The binder covers a surface made up of strands rich in basic side chains, a proline-containing loop and a helical stretch. The target is a DUF385 domain-containing protein from Chloroflexota, and the binder is a 63-residue minibinder. All structures and binding outcomes described here are computed rather than measured.

Target sequence: MRTLEEKKLINEAIYNDRLVDITTTGRKTGKKYRKEVRLRHVEGTVYLTNNPGPRDWAANLYTIPNFLYHFKESAEIEVMAVAVPIKEDEQKRKILTILLSKEDALDQLEARVAGSNLFRIDFPDQ

Starting binder sequence: QNQFDLSGMTIEELIKLIRSFIAAMRAGEDEADEETIEEEAAQYMDLFMLLAELRRMLREGQQ

At the outset, binder helix 1 lies against target Pro52 and the helical stretch around Ala111. An acidic binder loop meets target Lys35, Arg38 and Arg55, and helix 2 reaches target Pro52 and Arg55. Each mutant is made from the working design, the best sequence so far, and compared with it.

## Mutant 1: F21K

Binder Phe21, in helix 1, rests against target Pro52 and Ala111. F21K is evaluated for its effect on binding, and the prediction is unfavorable. The mutant cannot be placed reliably on the target and is dropped. A charged amine probably suits this nonpolar patch poorly.

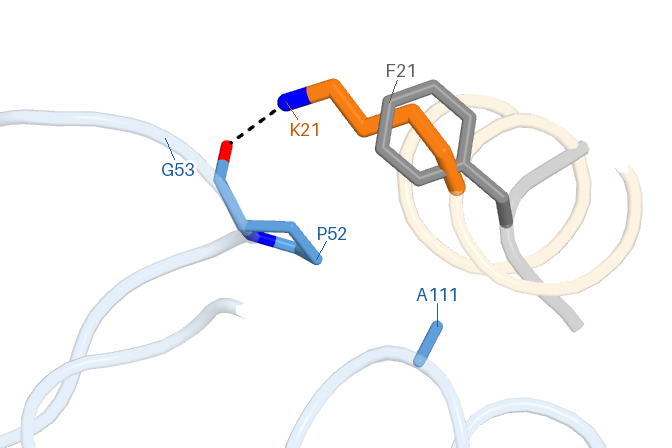
F21K beside target Pro52, Gly53 and Ala111, with the old side chain gray, the new one orange and target residues blue. The close-ups each come from a single predicted structure, whose polar contacts are dashed; the description keeps to bonds found in a majority of the models.

## Mutant 2: L17S

Binder Leu17, also in helix 1, lies against target Glu110. When L17S is introduced, the complex is predicted to be weaker. No dependable binding arrangement emerges, and leucine stays. Serine may offer too little packing surface, and it is less inclined to form a helix.

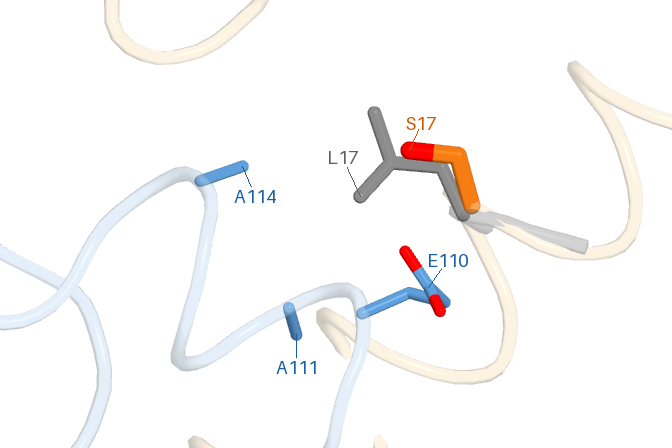
L17S, overlaid on the working design's pose, near target Glu110, Ala111 and Ala114.

## Mutant 3: E31M/E34V

In the binder loop, Glu31 forms a salt bridge with target Arg38, while the Glu34 backbone hydrogen-bonds to target Lys35. Against the working design, E31M/E34V is computed to be worse. Its placement is uncertain, and it is discarded. Removing two acids beside a basic surface may be costly, but neither replacement can be blamed individually.

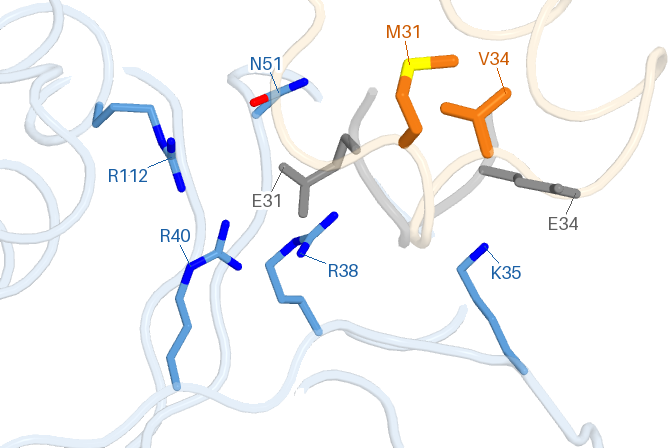
E31M/E34V with target residues including Lys35, Arg38 and Arg40.

## Mutant 4: L17H

Histidine replaces binder Leu17, the helix 1 contact with target Glu110. As far as predicted binding goes, L17H is detrimental. The complex has no well-defined geometry, and leucine is retained. Since a small polar residue and a larger one both fare worse, nonpolar character probably matters here.

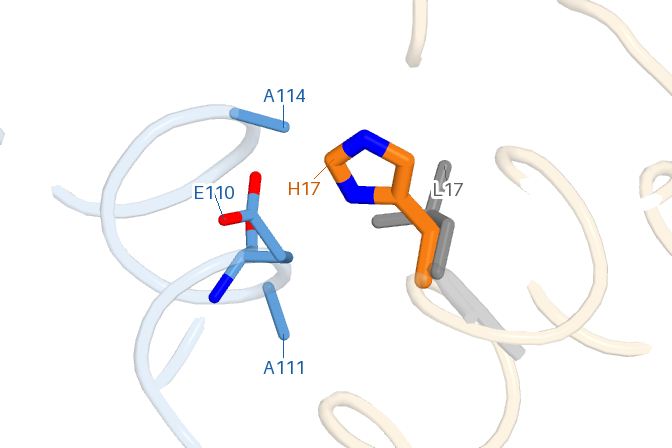
L17H, overlaid on the working design's pose, near target Glu110, Ala111 and Ala114.

## Mutant 5: A32G

Binder Ala32, in the loop, sits against target Val37 and Arg38. With A32G introduced, the predicted affinity rises sharply. Gly32 only grazes target Leu19, Lys35, Glu36 and Val37, but binder Glu31 gains a salt bridge with target Arg18. Glycine's small size and backbone freedom may let the loop settle better along the strands. A32G is carried forward.

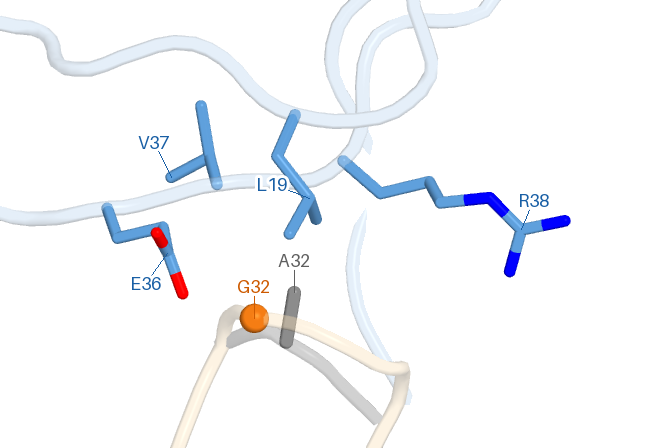
A32G beside target Leu19, Glu36, Val37 and Arg38.

## Mutant 6: N2F/D46M

Neither binder Asn2, near the amino terminus, nor Asp46, in helix 2, touches the target consistently. When N2F/D46M is evaluated for binding, the computed call is favorable. Met46 lies over target Gly53 and Gly115, binder Lys16 gains contact with target Glu110, and Phe2 finds no stable partner. Glycines leave backbone exposed that a flexible, nonpolar methionine can cover. This may explain the gain, although neither replacement is tested alone. Both join the working design.

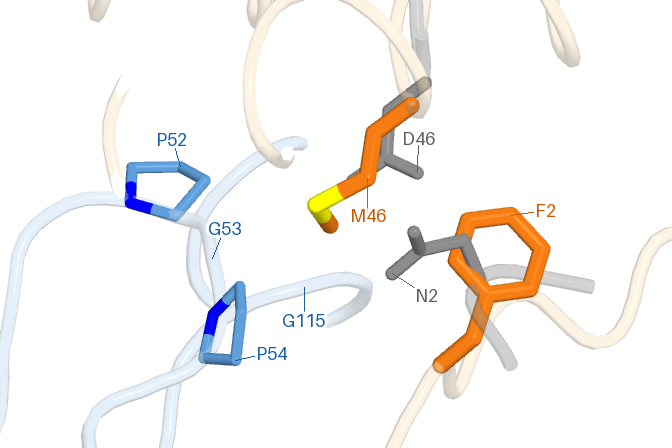
N2F/D46M with target Pro52, Gly53, Pro54 and Gly115.

## Mutant 7: E31Q

Binder Glu31 now pairs with target Arg18 and leans on target Leu19. When E31Q is introduced, the modelled complex is about as tight as before. Gln31 hydrogen-bonds to the same arginine, suggesting that a neutral polar group suffices. The working design is unchanged.

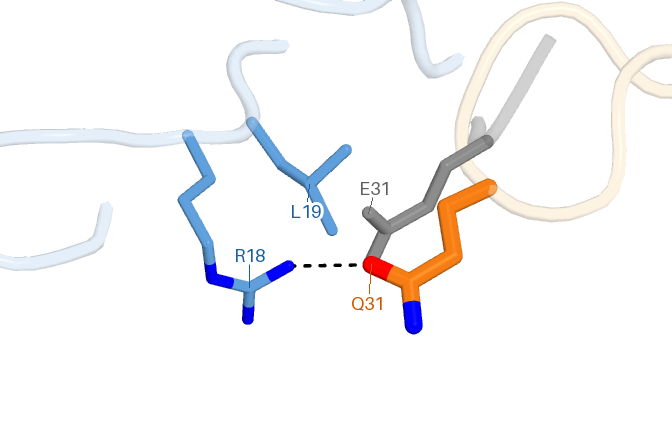
E31Q beside target Arg18 and Leu19.

## Mutant 8: D30S

Asp30, in the binder loop, forms salt bridges with target Arg40 and Arg112. Relative to the working design, D30S is predicted to be roughly equivalent. Ser30 hydrogen-bonds to target Arg38 and binder Glu29 pairs with target Arg40, while binder Glu34 loses its backbone bond to target Lys35. The neighboring acid may compensate for the missing one. D30S is not adopted.

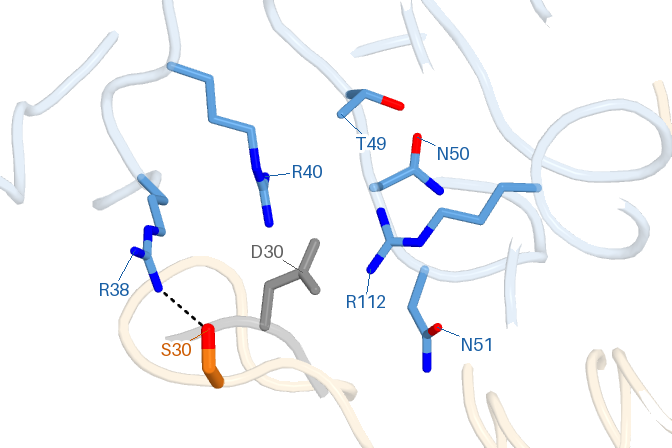
D30S with target residues including Arg38, Arg40 and Arg112.

## Mutant 9: A24H/E39D

Binder Ala24, in helix 1, fits against target Pro52 and Gln108, and binder Glu39, in helix 2, lies along target Arg55. For binding, A24H/E39D is expected to be strongly detrimental. No trustworthy complex is obtained, and the pair is dropped. Histidine may crowd the alanine site, or the shorter aspartate may reach the arginine poorly, but the effects cannot be separated.

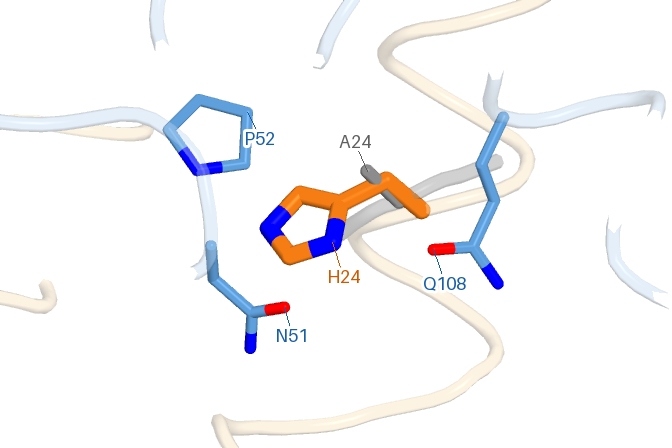
A24H beside target Asn51, Pro52 and Gln108.

## Mutant 10: S20Q

Binder Ser20, in helix 1, hydrogen-bonds to the backbone of target Asp107, Gln108, Glu110 and Ala111. With S20Q introduced, the modelled affinity falls. Gln20 bonds to the backbone of target Leu109, Glu110 and Ala111. Binder Leu17 gains contact with target Ala111, but binder Lys16 and Ala23 lose target Glu110 and Asp107, respectively. The longer side chain probably shifts the seating of the helix. Serine stays.

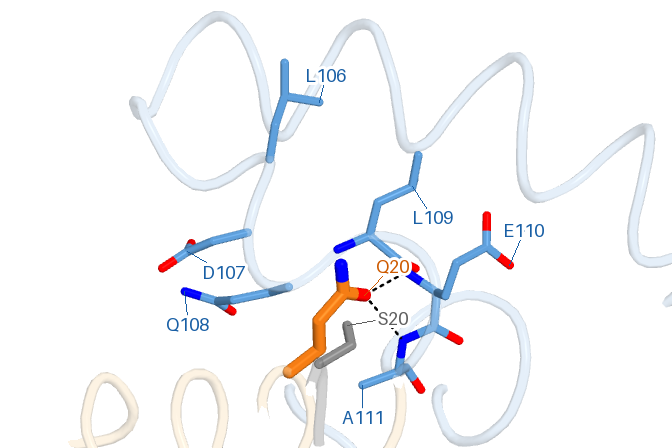
S20Q beside target Leu106 through Ala111.

## Mutant 11: D33V

Asp33, in the binder loop, forms salt bridges with target Lys35 and Arg55 and a hydrogen bond with target Trp57. D33V is assessed for its effect on binding, and the prediction is neutral. Val33 touches target Val37, binder Glu29 pairs with target Arg55, and binder Phe2 and Asp30 meet target Ala114 and Arg38, respectively. These contacts may offset the lost polar network. The working design keeps aspartate.

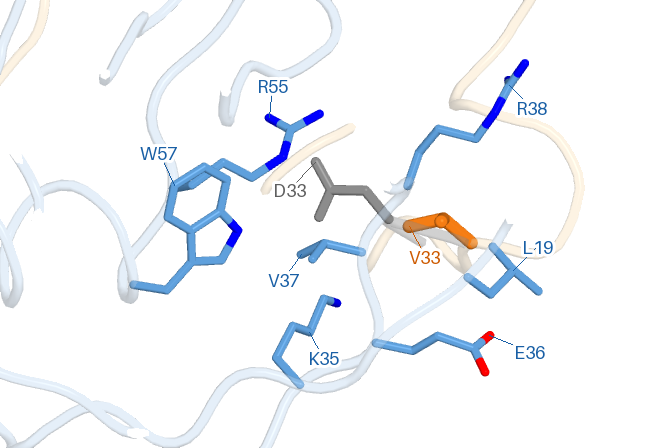
D33V with target residues including Lys35, Val37, Arg55 and Trp57.

## Mutant 12: A24W/D33W

Tryptophan replaces both binder Ala24, next to target Pro52 and Gln108, and binder Asp33, next to target Lys35, Arg55 and Trp57. When A24W/D33W is introduced, the complex is predicted to be much weaker. The mutant lacks a credible position on the target and is discarded. Both mutants that enlarge Ala24 fare very poorly, which suggests crowding there, though each carries a second replacement that could contribute.

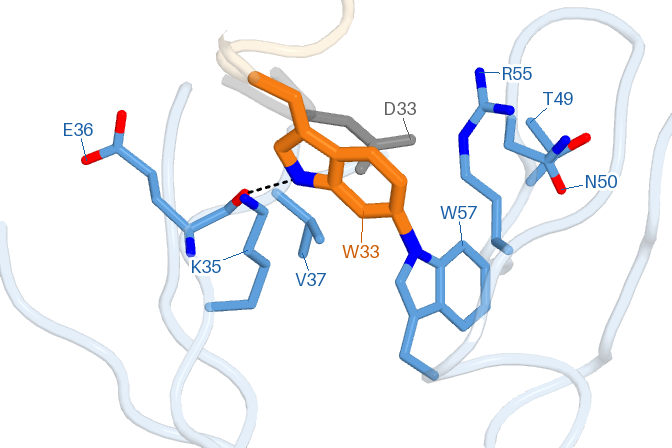
D33W with target residues including Lys35, Arg55 and Trp57.

## Mutant 13: E35Q

Glu35, in the binder loop, forms a salt bridge with target Arg55. Compared with the working design, E35Q is computed to bind better. Gln35 still lies against that arginine and adds a hydrogen bond to target Asn51. An amide can both donate and accept hydrogen bonds, which may suit this spot better than a charge. E35Q is carried forward.

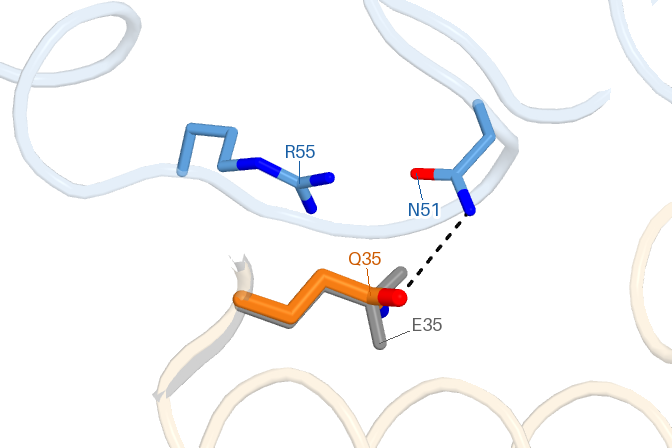
E35Q beside target Asn51 and Arg55.

## Mutant 14: E31Q/E34K

Binder Glu31 pairs with target Arg18, and the backbone of binder Glu34 bonds to target Lys35. As far as modelled binding goes, E31Q/E34K is neutral. Gln31 only brushes target Arg18, Leu19 and Arg38, and binder Glu39 loses a hydrogen bond to the backbone of target Asp56. Lys34 keeps its backbone bond, which needs no particular side chain and may explain why charge reversal is tolerated. Neither replacement is kept.

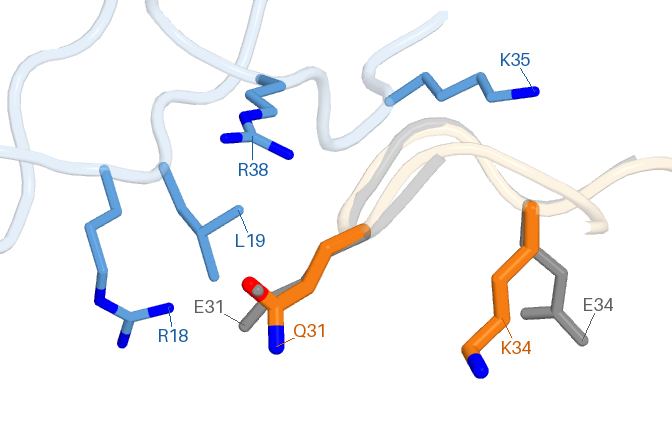
E31Q/E34K with target Arg18, Leu19, Lys35 and Arg38.

## Mutant 15: A27T

Binder Ala27, in helix 1, makes only glancing contact with target Gln108. With A27T introduced, the expected affinity falls. Thr27 hydrogen-bonds to that glutamine and binder Phe2 reaches target Pro54, but binder Ala23 and Met46 lose target Asp107 and Gly115, respectively. The branched side chain may disturb the helix or its fit by more than the new bond repays. Alanine stays.

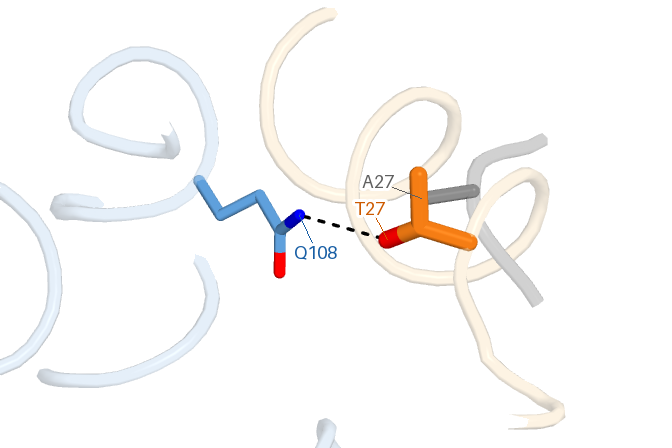
A27T beside target Gln108.

## Mutant 16: D5N

Binder Asp5, in the amino-terminal loop, has no lasting contact with the target. D5N is evaluated for binding, and the computed call is neutral. Asn5 has no partner either, so its charge probably matters little. The replacement is not adopted.

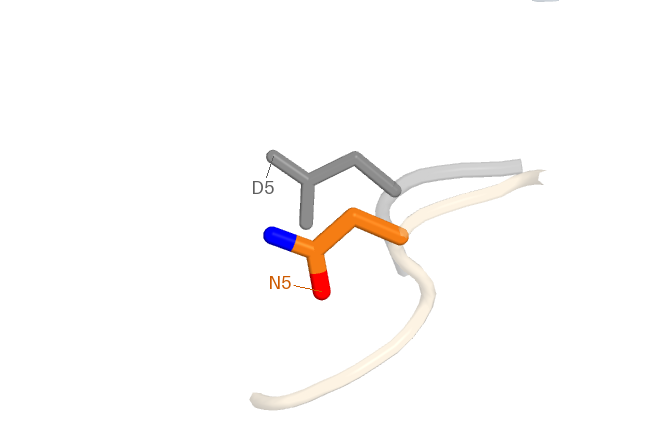
D5N, with no target residue close enough to be drawn.

## The final design and the target's preferences

The best design overall is N2F/A32G/E35Q/D46M. It is predicted to bind far better than the starting design, with a confidently modelled interface.

Final binder sequence: QFQFDLSGMTIEELIKLIRSFIAAMRAGEDEGDEQTIEEEAAQYMMLFMLLAELRRMLREGQQ

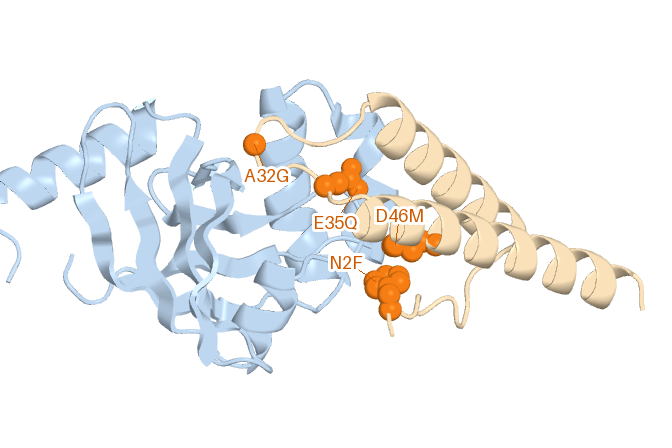
The final complex, with the target pale blue, the binder pale orange and side chains that differ from the start as orange spheres.

In binder helix 1, the predictions favor nonpolar residues interspersed with small ones. Leu17 covers target Glu110 and Ala114, and Phe21 covers target Pro52 and Ala111. Binder Ser20 supplies a short hydroxyl side chain for the target backbone, and alanine is preferred at position 27 and probably at 24. In helix 2, binder Gln43 bonds to the backbone of target Pro52, while binder Met46, favored together with Phe2, covers target Gly53 and Gly115.

In the binder loop, the predictions favor glycine at 32 and a neutral amide at 35. Acids at 30, 31 and 33 pair with basic target residues, yet each can be exchanged singly with little predicted change, and position 34 acts through its backbone. The changes to avoid are polar or charged residues at 17 and 21, added bulk at 20, 27 and probably 24, and nonpolar replacements at 31 and 34 together.